Mutating a nanobody against a YopX domain protein

The target is a YopX protein domain-containing protein from Bacteroidota, possibly a single domain of it. The binder is a nanobody of 113 residues.

Target sequence: MKTQSVWMSYDLGIKGDYPGLYKWLDTNEAKECGNSVTYFKYKFSSDVMTELINDLQENIEFKNGDRVYAIFKHKNNDGKISTVGKFIIGNRKASPWEGYAPIDEDILDQ

Starting nanobody: DVQLVESGGGLVQPGGSLRLSCAASESSYFSKSAAWYRQGPGEQRELVAVIFSAGVKSYADSVKGRFTISRDNAKNMVYLLMSNLRPEDTAVYYCNRKFQTPWGQGTQVTVSS

Computed backbone of the complex, before any changes:
Amino acid sequence: MKTQSVWMSYDLGIKGDYPGLYKWLDTNEAKECGNSVTYFKYKFSSDVMTELINDLQENIEFKNGDRVYAIFKHKNNDGKISTVGKFIIGNRKASPWEGYAPIDEDILDQ
Amino acid sequence: DVQLVESGGGLVQPGGSLRLSCAASESSYFSKSAAWYRQGPGEQRELVAVIFSAGVKSYADSVKGRFTISRDNAKNMVYLLMSNLRPEDTAVYYCNRKFQTPWGQGTQVTVSS
Repeated sequence: MKTQSVWMSYDLGIKGDYPGLYKWLDTNEAKECGNSVTYFKYKFSSDVMTELINDLQENIEFKNGDRVYAIFKHKNNDGKISTVGKFIIGNRKASPWEGYAPIDEDILDQ
Repeated sequence: DVQLVESGGGLVQPGGSLRLSCAASESSYFSKSAAWYRQGPGEQRELVAVIFSAGVKSYADSVKGRFTISRDNAKNMVYLLMSNLRPEDTAVYYCNRKFQTPWGQGTQVTVSS
């Protein structure tokens, strides 16, 4: 049996299936990690991504615009551990902080 | 309470095949996901195969290409076709939904020459 620690954030909007999501989270013994972020140890056979996506979709009624982002550790063939983060439901939106950093306008005079 | 009955196990030589069957007492018990697990001597129960409602299948690395999970929703039955069996496949095999209780008694599979 394989287990994988997963940090998962969800963005379902006001009309989301929170009863389905909360039942799923409780069943998987998830821990609260702040607004719309949760942690759990996910049990799987071989491909955590495929199994998690299908598991969520069969238990939660996702609508257009709903998003779920998952972060988990991946051990490659060399034993090196890396962090994988991706949207498993929905898509990344434009970052709201984009453009806040100053631009150096005098680069052209150098 | 749901009752789960596994059958089809037995003694088989390496390279052999077996087909395990699973019945659930509640209709539609396997309408979403269905899974097979195994537990060897002194080991924890291991998820071997899962089939999701969309028909997507996933297998433990140790059994990929040799085992096939399937189900018959009209009969409320789940199957595991095991081929090219190895001594390390020796275990008690259980069916259920993904990590739910209760458990059946399981069916013993023994692979030995």

The site combines a helical stretch of the target, including Glu51, Asn54, Asp55 and Glu58, with strand residues Tyr42 and Lys43 and the loop from Phe44 to Ser46. A second helical patch around Asn28 and the start of the chain complete it. Numbering is sequential along each chain and follows no antibody scheme.

Every structure here is computed, and every verdict on binding comes from a predicted interface, with nothing measured. Each trial mutates the template, meaning the best nanobody so far, and is compared with it.

1. What happens with Phe52 to Lys and Val56 to Gly, both in CDR2? Phe52 lies against the target's Glu51, Asn54 and Asp55, and Val56 rests on its Asn54. Result: The variant is expected to be a weaker binder, and the starting design remains the template. It has no reliable placement on the target. Losing two nonpolar surfaces may cost more than a lysine can gain near acidic residues.

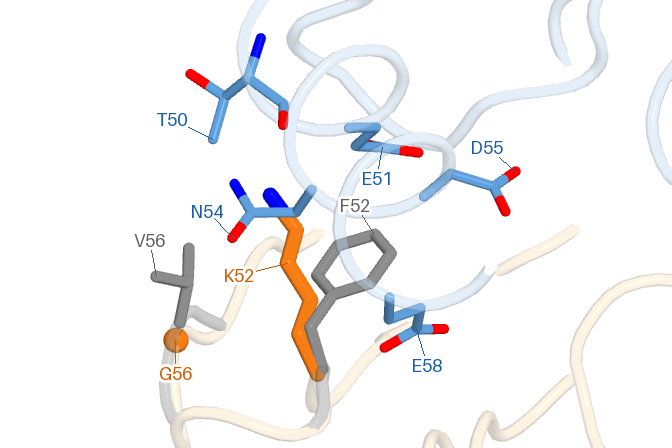
Phe52 to Lys and Val56 to Gly, laid onto the template's pose near target Glu51, Asn54 and Asp55, with old side chains gray, new ones orange and target residues blue. Here and below, any dashes link polar atoms that lie close in one sampled model; the text follows the consensus of the predictions, so the two can differ.

2. How does the nanobody fare with Lys32 to Arg in CDR1 and Ser53 to His in CDR2? Lys32 leans on the target's Glu58, and Ser53 hydrogen bonds to that glutamate through both backbone and side chain. Result: A weaker binder is expected, so neither mutation is kept. The model cannot settle on a pose. Histidine may be too large to replace the serine hydroxyl, though the arginine could contribute.

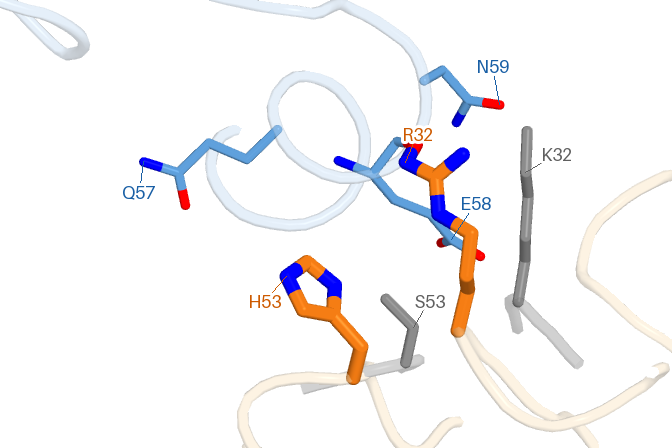
Lys32 to Arg and Ser53 to His, beside target Gln57, Glu58 and Asn59.

3. What comes of Ser33 to Arg together with Val56 to Phe? Ser33, in CDR1, hydrogen bonds to the target's Glu58, while Val56 touches its Asn54. Result: This pair is expected to make a weaker binder and is dropped. How it would dock is uncertain. Both replacements are much larger than the originals, so either could crowd the target helix.

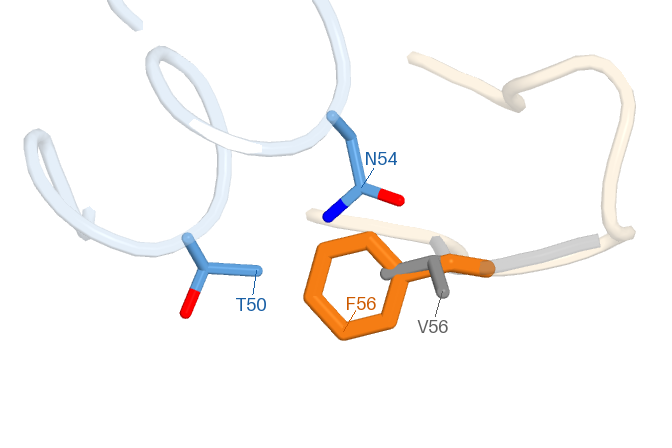
Val56 to Phe, laid onto the template's pose near target Thr50 and Asn54.

4. What does Phe52 to Asp do on its own? The ring it replaces covers the target's Glu51, Asn54 and Asp55. Result: The nanobody is expected to be a weaker binder, and the template stands. No dependable pose emerges. Aspartate probably gives up the broad contact of the ring while bringing negative charge close to two target carboxylates.

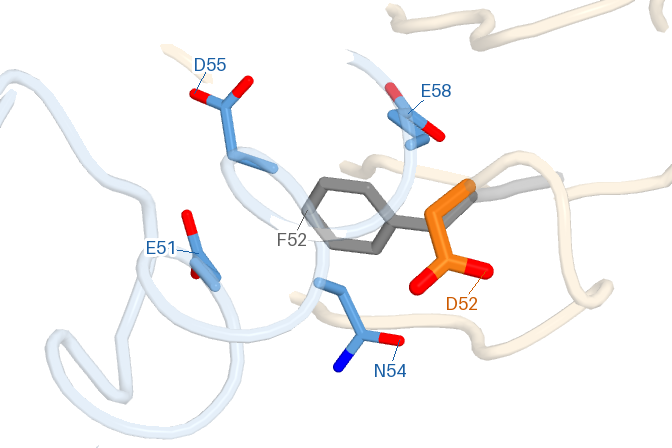
Phe52 to Asp, laid onto the template's pose among target Glu51, Asn54, Asp55 and Glu58.

5. How do Phe52 to Trp and Lys98 to Arg work together? Phe52 sits on the target helix. Lys98, in CDR3, hydrogen bonds to the target's Tyr42 and the backbone of its Lys43, and forms a salt bridge with its Glu51. Result: The variant is expected to be about as strong a binder as the template, which stays in place. Its pose is uncertain, so contacts cannot explain the tie. Keeping an aromatic ring and a positive charge may preserve enough of the chemistry, or the two effects may offset each other.

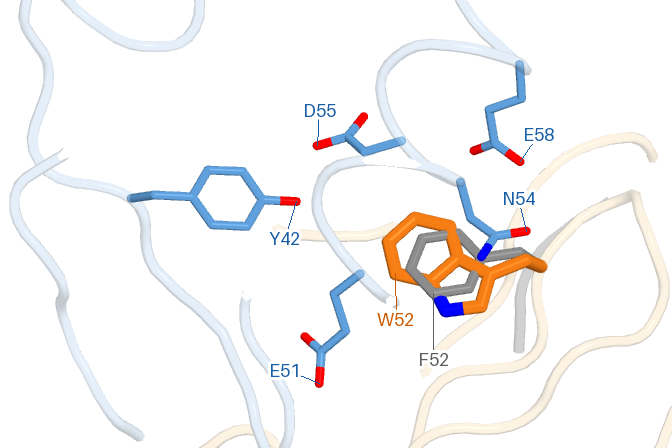
Phe52 to Trp, with target Tyr42, Glu51, Asn54, Asp55 and Glu58.

6. What follows from Phe52 to Met and Phe99 to Met? Phe52 contacts the target's Glu51, Asn54 and Asp55, and Phe99 in CDR3 lies against its Lys43. Result: Expected to be a weaker binder, the double mutant is set aside. It cannot be positioned with confidence. A flexible methionine may be a poor substitute for a flat ring, but the trial does not show which position matters.

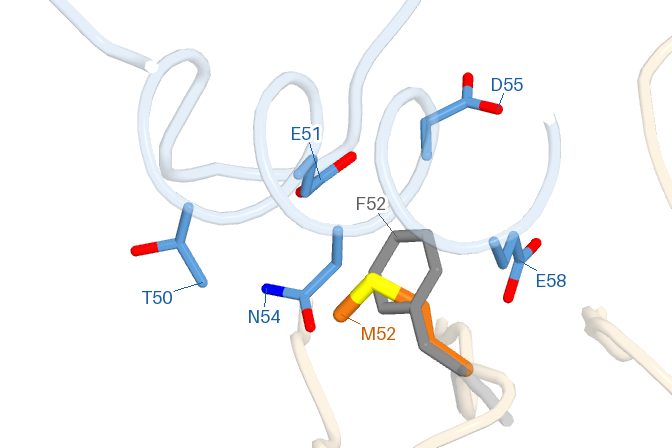
Phe52 to Met, laid onto the template's pose near target Glu51, Asn54 and Asp55.

7. What about Phe52 to Leu with Tyr59 to Val? Phe52 rests on the target helix, whereas Tyr59, also in CDR2, only grazes the target's Ser45 and Ser46. Result: The expectation is a weaker binder, leaving the template unchanged. The prediction offers no trustworthy complex. Leucine is hydrophobic but may lack the shape of the ring, and the smaller residue at binder position 59 could add to the loss.

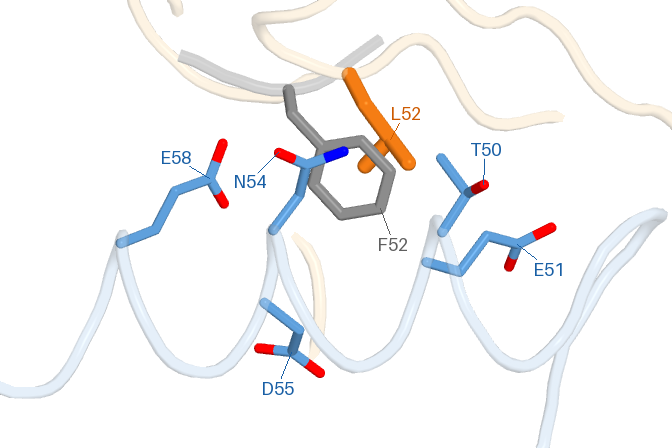
Phe52 to Leu, beside target Thr50, Glu51, Asn54, Asp55 and Glu58.

8. What is the effect of Ser33 to Lys and Ser53 to Tyr? Both serines hydrogen bond to the target's Glu58. Result: Together the mutations are expected to give a weaker binder, and they are discarded. The binding geometry is unresolved. Lysine and tyrosine can both donate hydrogen bonds, but they are probably too long to do so where the serines sit.

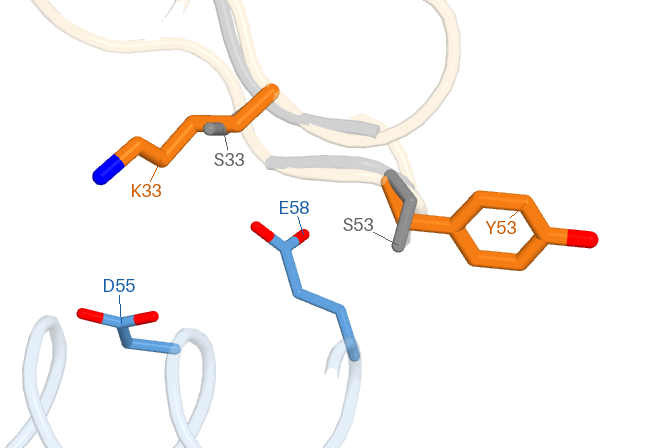
Ser33 to Lys and Ser53 to Tyr, laid onto the template's pose near target Asp55 and Glu58.

9. What does Phe99 to Gln do alone? This CDR3 ring lies against the target's Lys43. Result: The variant is expected to be a far stronger binder and becomes the template. Gln99 gives up the contact with target Lys43 and hydrogen bonds to target Asn28. An amide, which can both donate and accept hydrogen bonds, seems to suit this polar patch better than a nonpolar ring.

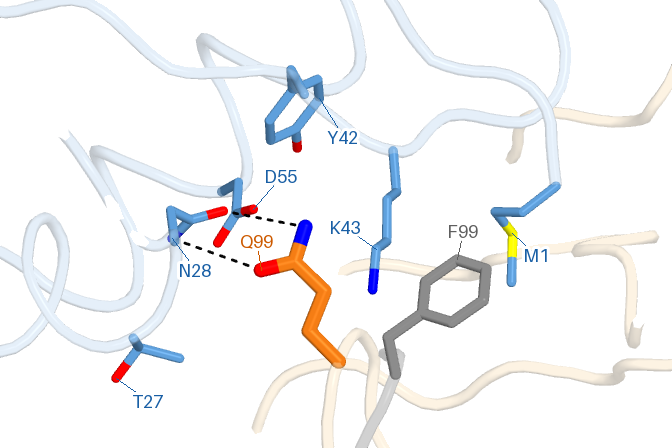
Phe99 to Gln, with target Thr27, Asn28, Tyr42, Lys43 and Asp55.

10. How does Ser33 to Pro affect the nanobody? In the current template, Ser33 bonds to the target's Glu58 through its backbone as well as its side chain. Result: A far weaker binder is expected, and Ser33 stays. The model finds no convincing pose. Proline has neither a hydroxyl nor a backbone NH, so it probably forfeits both bonds and may also distort CDR1.

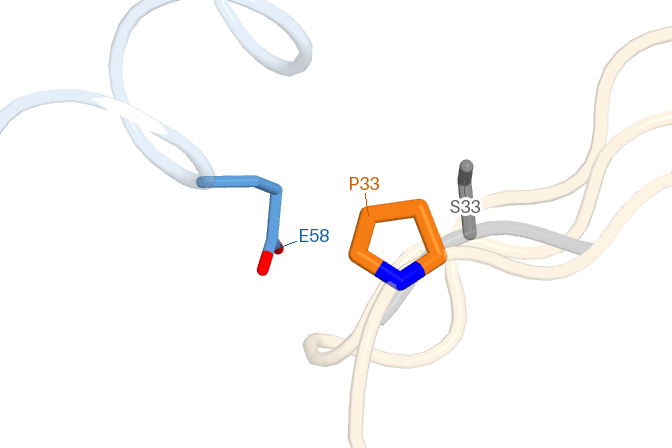
Ser33 to Pro, next to target Glu58.

11. What happens with Ser53 to Gly? This serine makes backbone and side-chain hydrogen bonds to the target's Glu58. Result: The mutant is expected to be a weaker binder and is not carried forward. Gly53 retains the backbone bond, but the side-chain bond is gone. The hydroxyl therefore appears to be useful in itself, although added loop flexibility may also play a part.

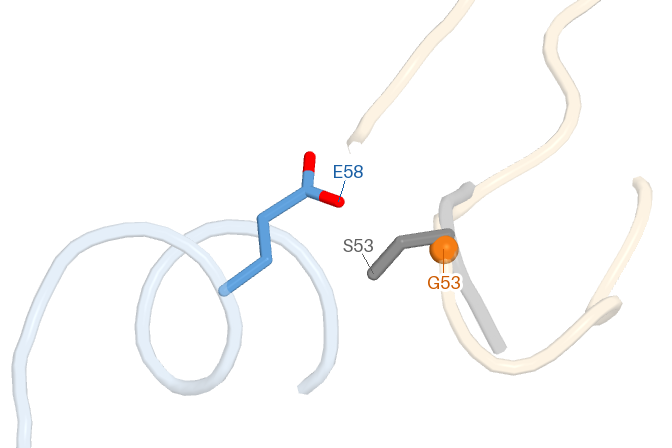
Ser53 to Gly, next to target Glu58.

12. What comes of Tyr29 to Phe and Ser58 to Thr? Tyr29 in CDR1 has no lasting contact with the target. Ser58 in CDR2 hydrogen bonds to the target's Ser45, Ser46 and Glu51, and also presses against that glutamate. Result: This design is expected to be a stronger binder, and both mutations enter the template. Phe29 likewise makes no lasting contact, while Thr58 keeps all the serine's contacts except the bond to target Ser46. The contacts do not explain the gain. Threonine's methyl group might steady the hydroxyl, but neither mutation can be credited separately.

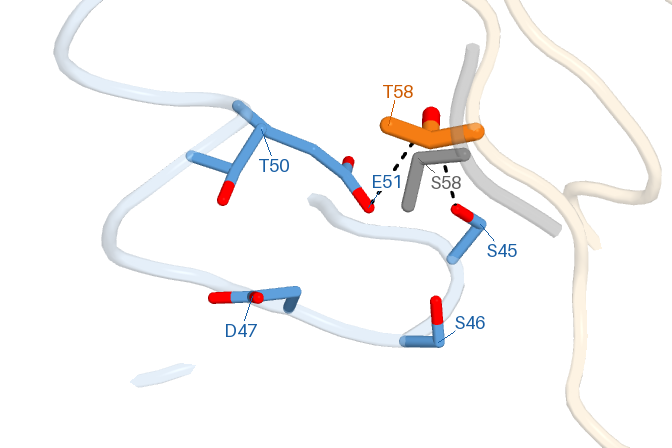
Ser58 to Thr, among target Ser45, Ser46, Asp47, Thr50 and Glu51.

13. How do Lys32 to Asn and Ser53 to Glu fare? Lys32 now hydrogen bonds to the target's Asn59, and Ser53 fits against its Glu58 with both hydrogen bonds in place. Result: The pair is expected to make a far weaker binder, so the template holds. No reliable docking is found. Putting a carboxylate against target Glu58 probably turns attraction into repulsion, and losing the lysine's positive charge may compound it.

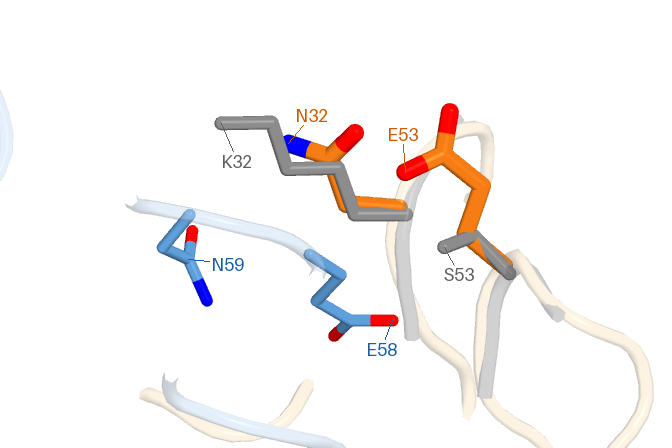
Ser53 to Glu and Lys32 to Asn, laid onto the template's pose near target Glu58 and Asn59.

14. What follows from Ser53 to Gly combined with Thr58 to Ser? Ser53 holds the target's Glu58, while the binder's Thr58 bonds to target Ser45 and Glu51. Result: The variant is expected to be a weaker binder, and neither mutation is adopted. Ser58 regains the bond to target Ser46, but Gly53 keeps only its backbone bond to target Glu58. The glycine was unfavorable alone in trial 11 and could account for this result, so the value of threonine over serine remains open.

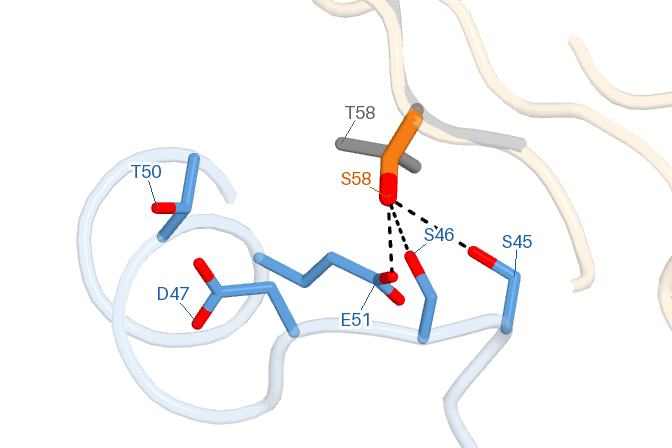
Thr58 to Ser, among target Ser45, Ser46, Asp47, Thr50 and Glu51.

15. What does Val56 to Asn do? The valine rests against the target's Asn54. Result: This single mutation is expected to yield a far weaker binder, and Val56 is retained. The pose becomes uncertain. Asparagine is similar in size, which suggests that the position depends on valine's nonpolar, branched shape, either for contact or for the conformation of CDR2.

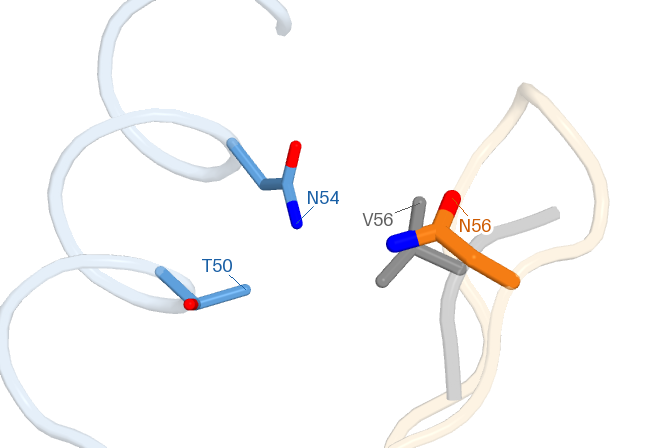
Val56 to Asn, beside target Thr50 and Asn54.

16. What is the effect of Lys98 to Pro? Lys98 hydrogen bonds to the target's Tyr42 and Lys43 backbone, and its salt bridge in this template is with target Asp55. Result: The expectation is a far weaker binder, so the lysine stays. The nanobody has no well-defined position on the target. Proline removes the long, positively charged donor that arginine preserved in trial 5, and it may also bend CDR3.

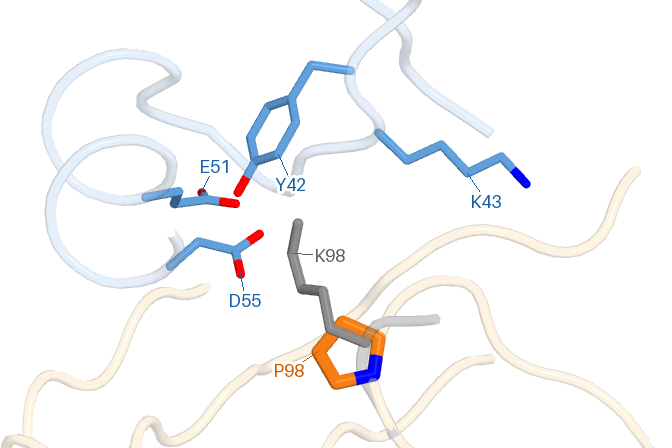
Lys98 to Pro, laid onto the template's pose near target Tyr42, Lys43, Glu51 and Asp55.

17. How does the design respond to Ala54 to Lys and Lys57 to Ile, both in CDR2? Ala54 just brushes the target's Asn54, and Lys57 has no consistent target contact. Result: A stronger binder is expected, and the template takes on both mutations. Lys54 hydrogen bonds to target Gln57, while Ile57 still has no consistent partner. Elsewhere, the binder's framework Gln44 gains a hydrogen bond to the backbone of target Met1. The longer reach of lysine plausibly helps, but isoleucine may contribute by shaping CDR2, and the trial cannot separate them.

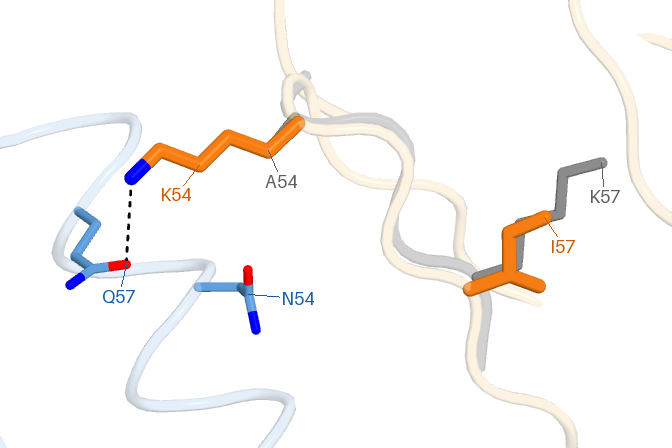
Ala54 to Lys and Lys57 to Ile, with target Asn54 and Gln57.

18. What about Ser33 to Tyr with Val56 to Phe? Ser33 bonds to the target's Glu58 by backbone and side chain, and Val56 contacts its Asn54. Result: Expected to be a far weaker binder, this variant is left behind. The model cannot place it reliably. As in trial 3, bulky residues at these two positions probably do not fit, though either one could be responsible.

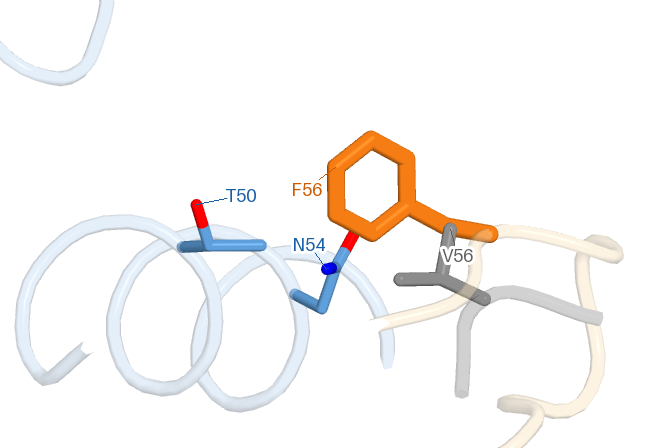
Val56 to Phe, beside target Thr50 and Asn54.

19. What happens with Phe52 to His? Phe52 still spans the target's Glu51, Asn54 and Asp55. Result: The mutant is expected to be a far weaker binder, and the template keeps its phenylalanine. No credible pose is obtained. Histidine is aromatic but smaller and more polar, so this spot seems to need a broad, mostly nonpolar ring.

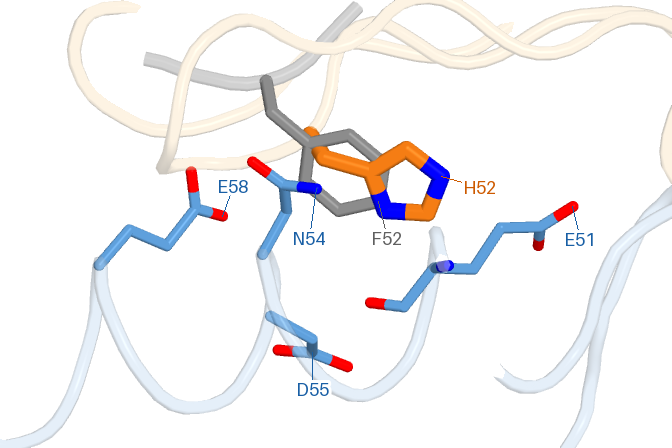
Phe52 to His, laid onto the template's pose among target Glu51, Asn54, Asp55 and Glu58.

The best design overall is the template from trial 17. It carries Tyr29 to Phe, Ala54 to Lys, Lys57 to Ile, Ser58 to Thr and Phe99 to Gln. It is expected to be a far stronger binder than the starting nanobody, and its predicted interface is moderately confident.

Final nanobody: DVQLVESGGGLVQPGGSLRLSCAASESSFFSKSAAWYRQGPGEQRELVAVIFSKGVITYADSVKGRFTISRDNAKNMVYLLMSNLRPEDTAVYYCNRKQQTPWGQGTQVTVSS

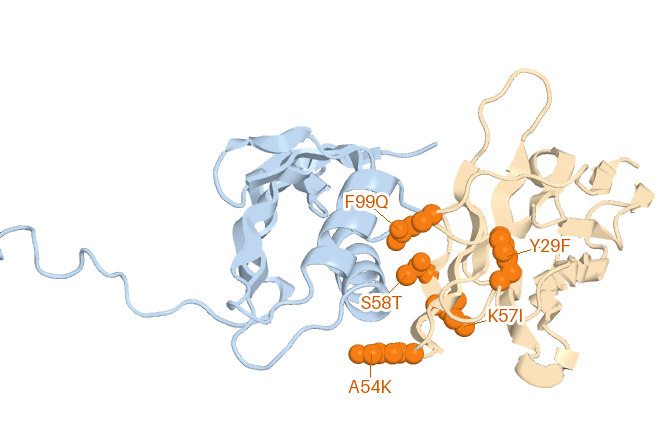
The whole final complex, with the target pale blue, the binder pale orange and the side chains that differ from the start as orange spheres.

What does this target want from a binder? The predictions favor small hydrogen-bond donors around target Glu58, supplied by the binder's Ser33 and Ser53. Further along the helix, they favor a broad aromatic ring at binder position 52, over target Glu51, Asn54 and Asp55, with the compact, nonpolar Val56 beside it. Phenylalanine fills the aromatic role, and tryptophan holds level in its one pairing with Arg98.

In CDR3, the predictions favor a long, positively charged side chain at position 98, reaching target Tyr42 and the Lys43 backbone. Glutamine at position 99 is the clearest single gain, and in the final model it touches target Thr27 and hydrogen bonds to target Asp55. A small hydroxyl residue at binder position 58 links target Ser45 and Glu51, and the binder's Lys54 reaches target Gln57, though both Thr58 and Lys54 arrive with a companion mutation. The binder's framework completes the interface, with Leu47 on target Phe44 and Ser45, and Tyr37, Gln44 and Arg45 around target Met1.

The predictions disfavor proline at binder positions 33 and 98, glycine at 53, asparagine at 56, and aspartate or histidine at 52. Paired mutations also warn against bulk at 33, 53 and 56, non-aromatic residues at 52, and negative charge facing target Glu58. Although the target helix is acidic, positive charge alone does not appear to be enough, and the models favor side chains whose size and shape fit it closely.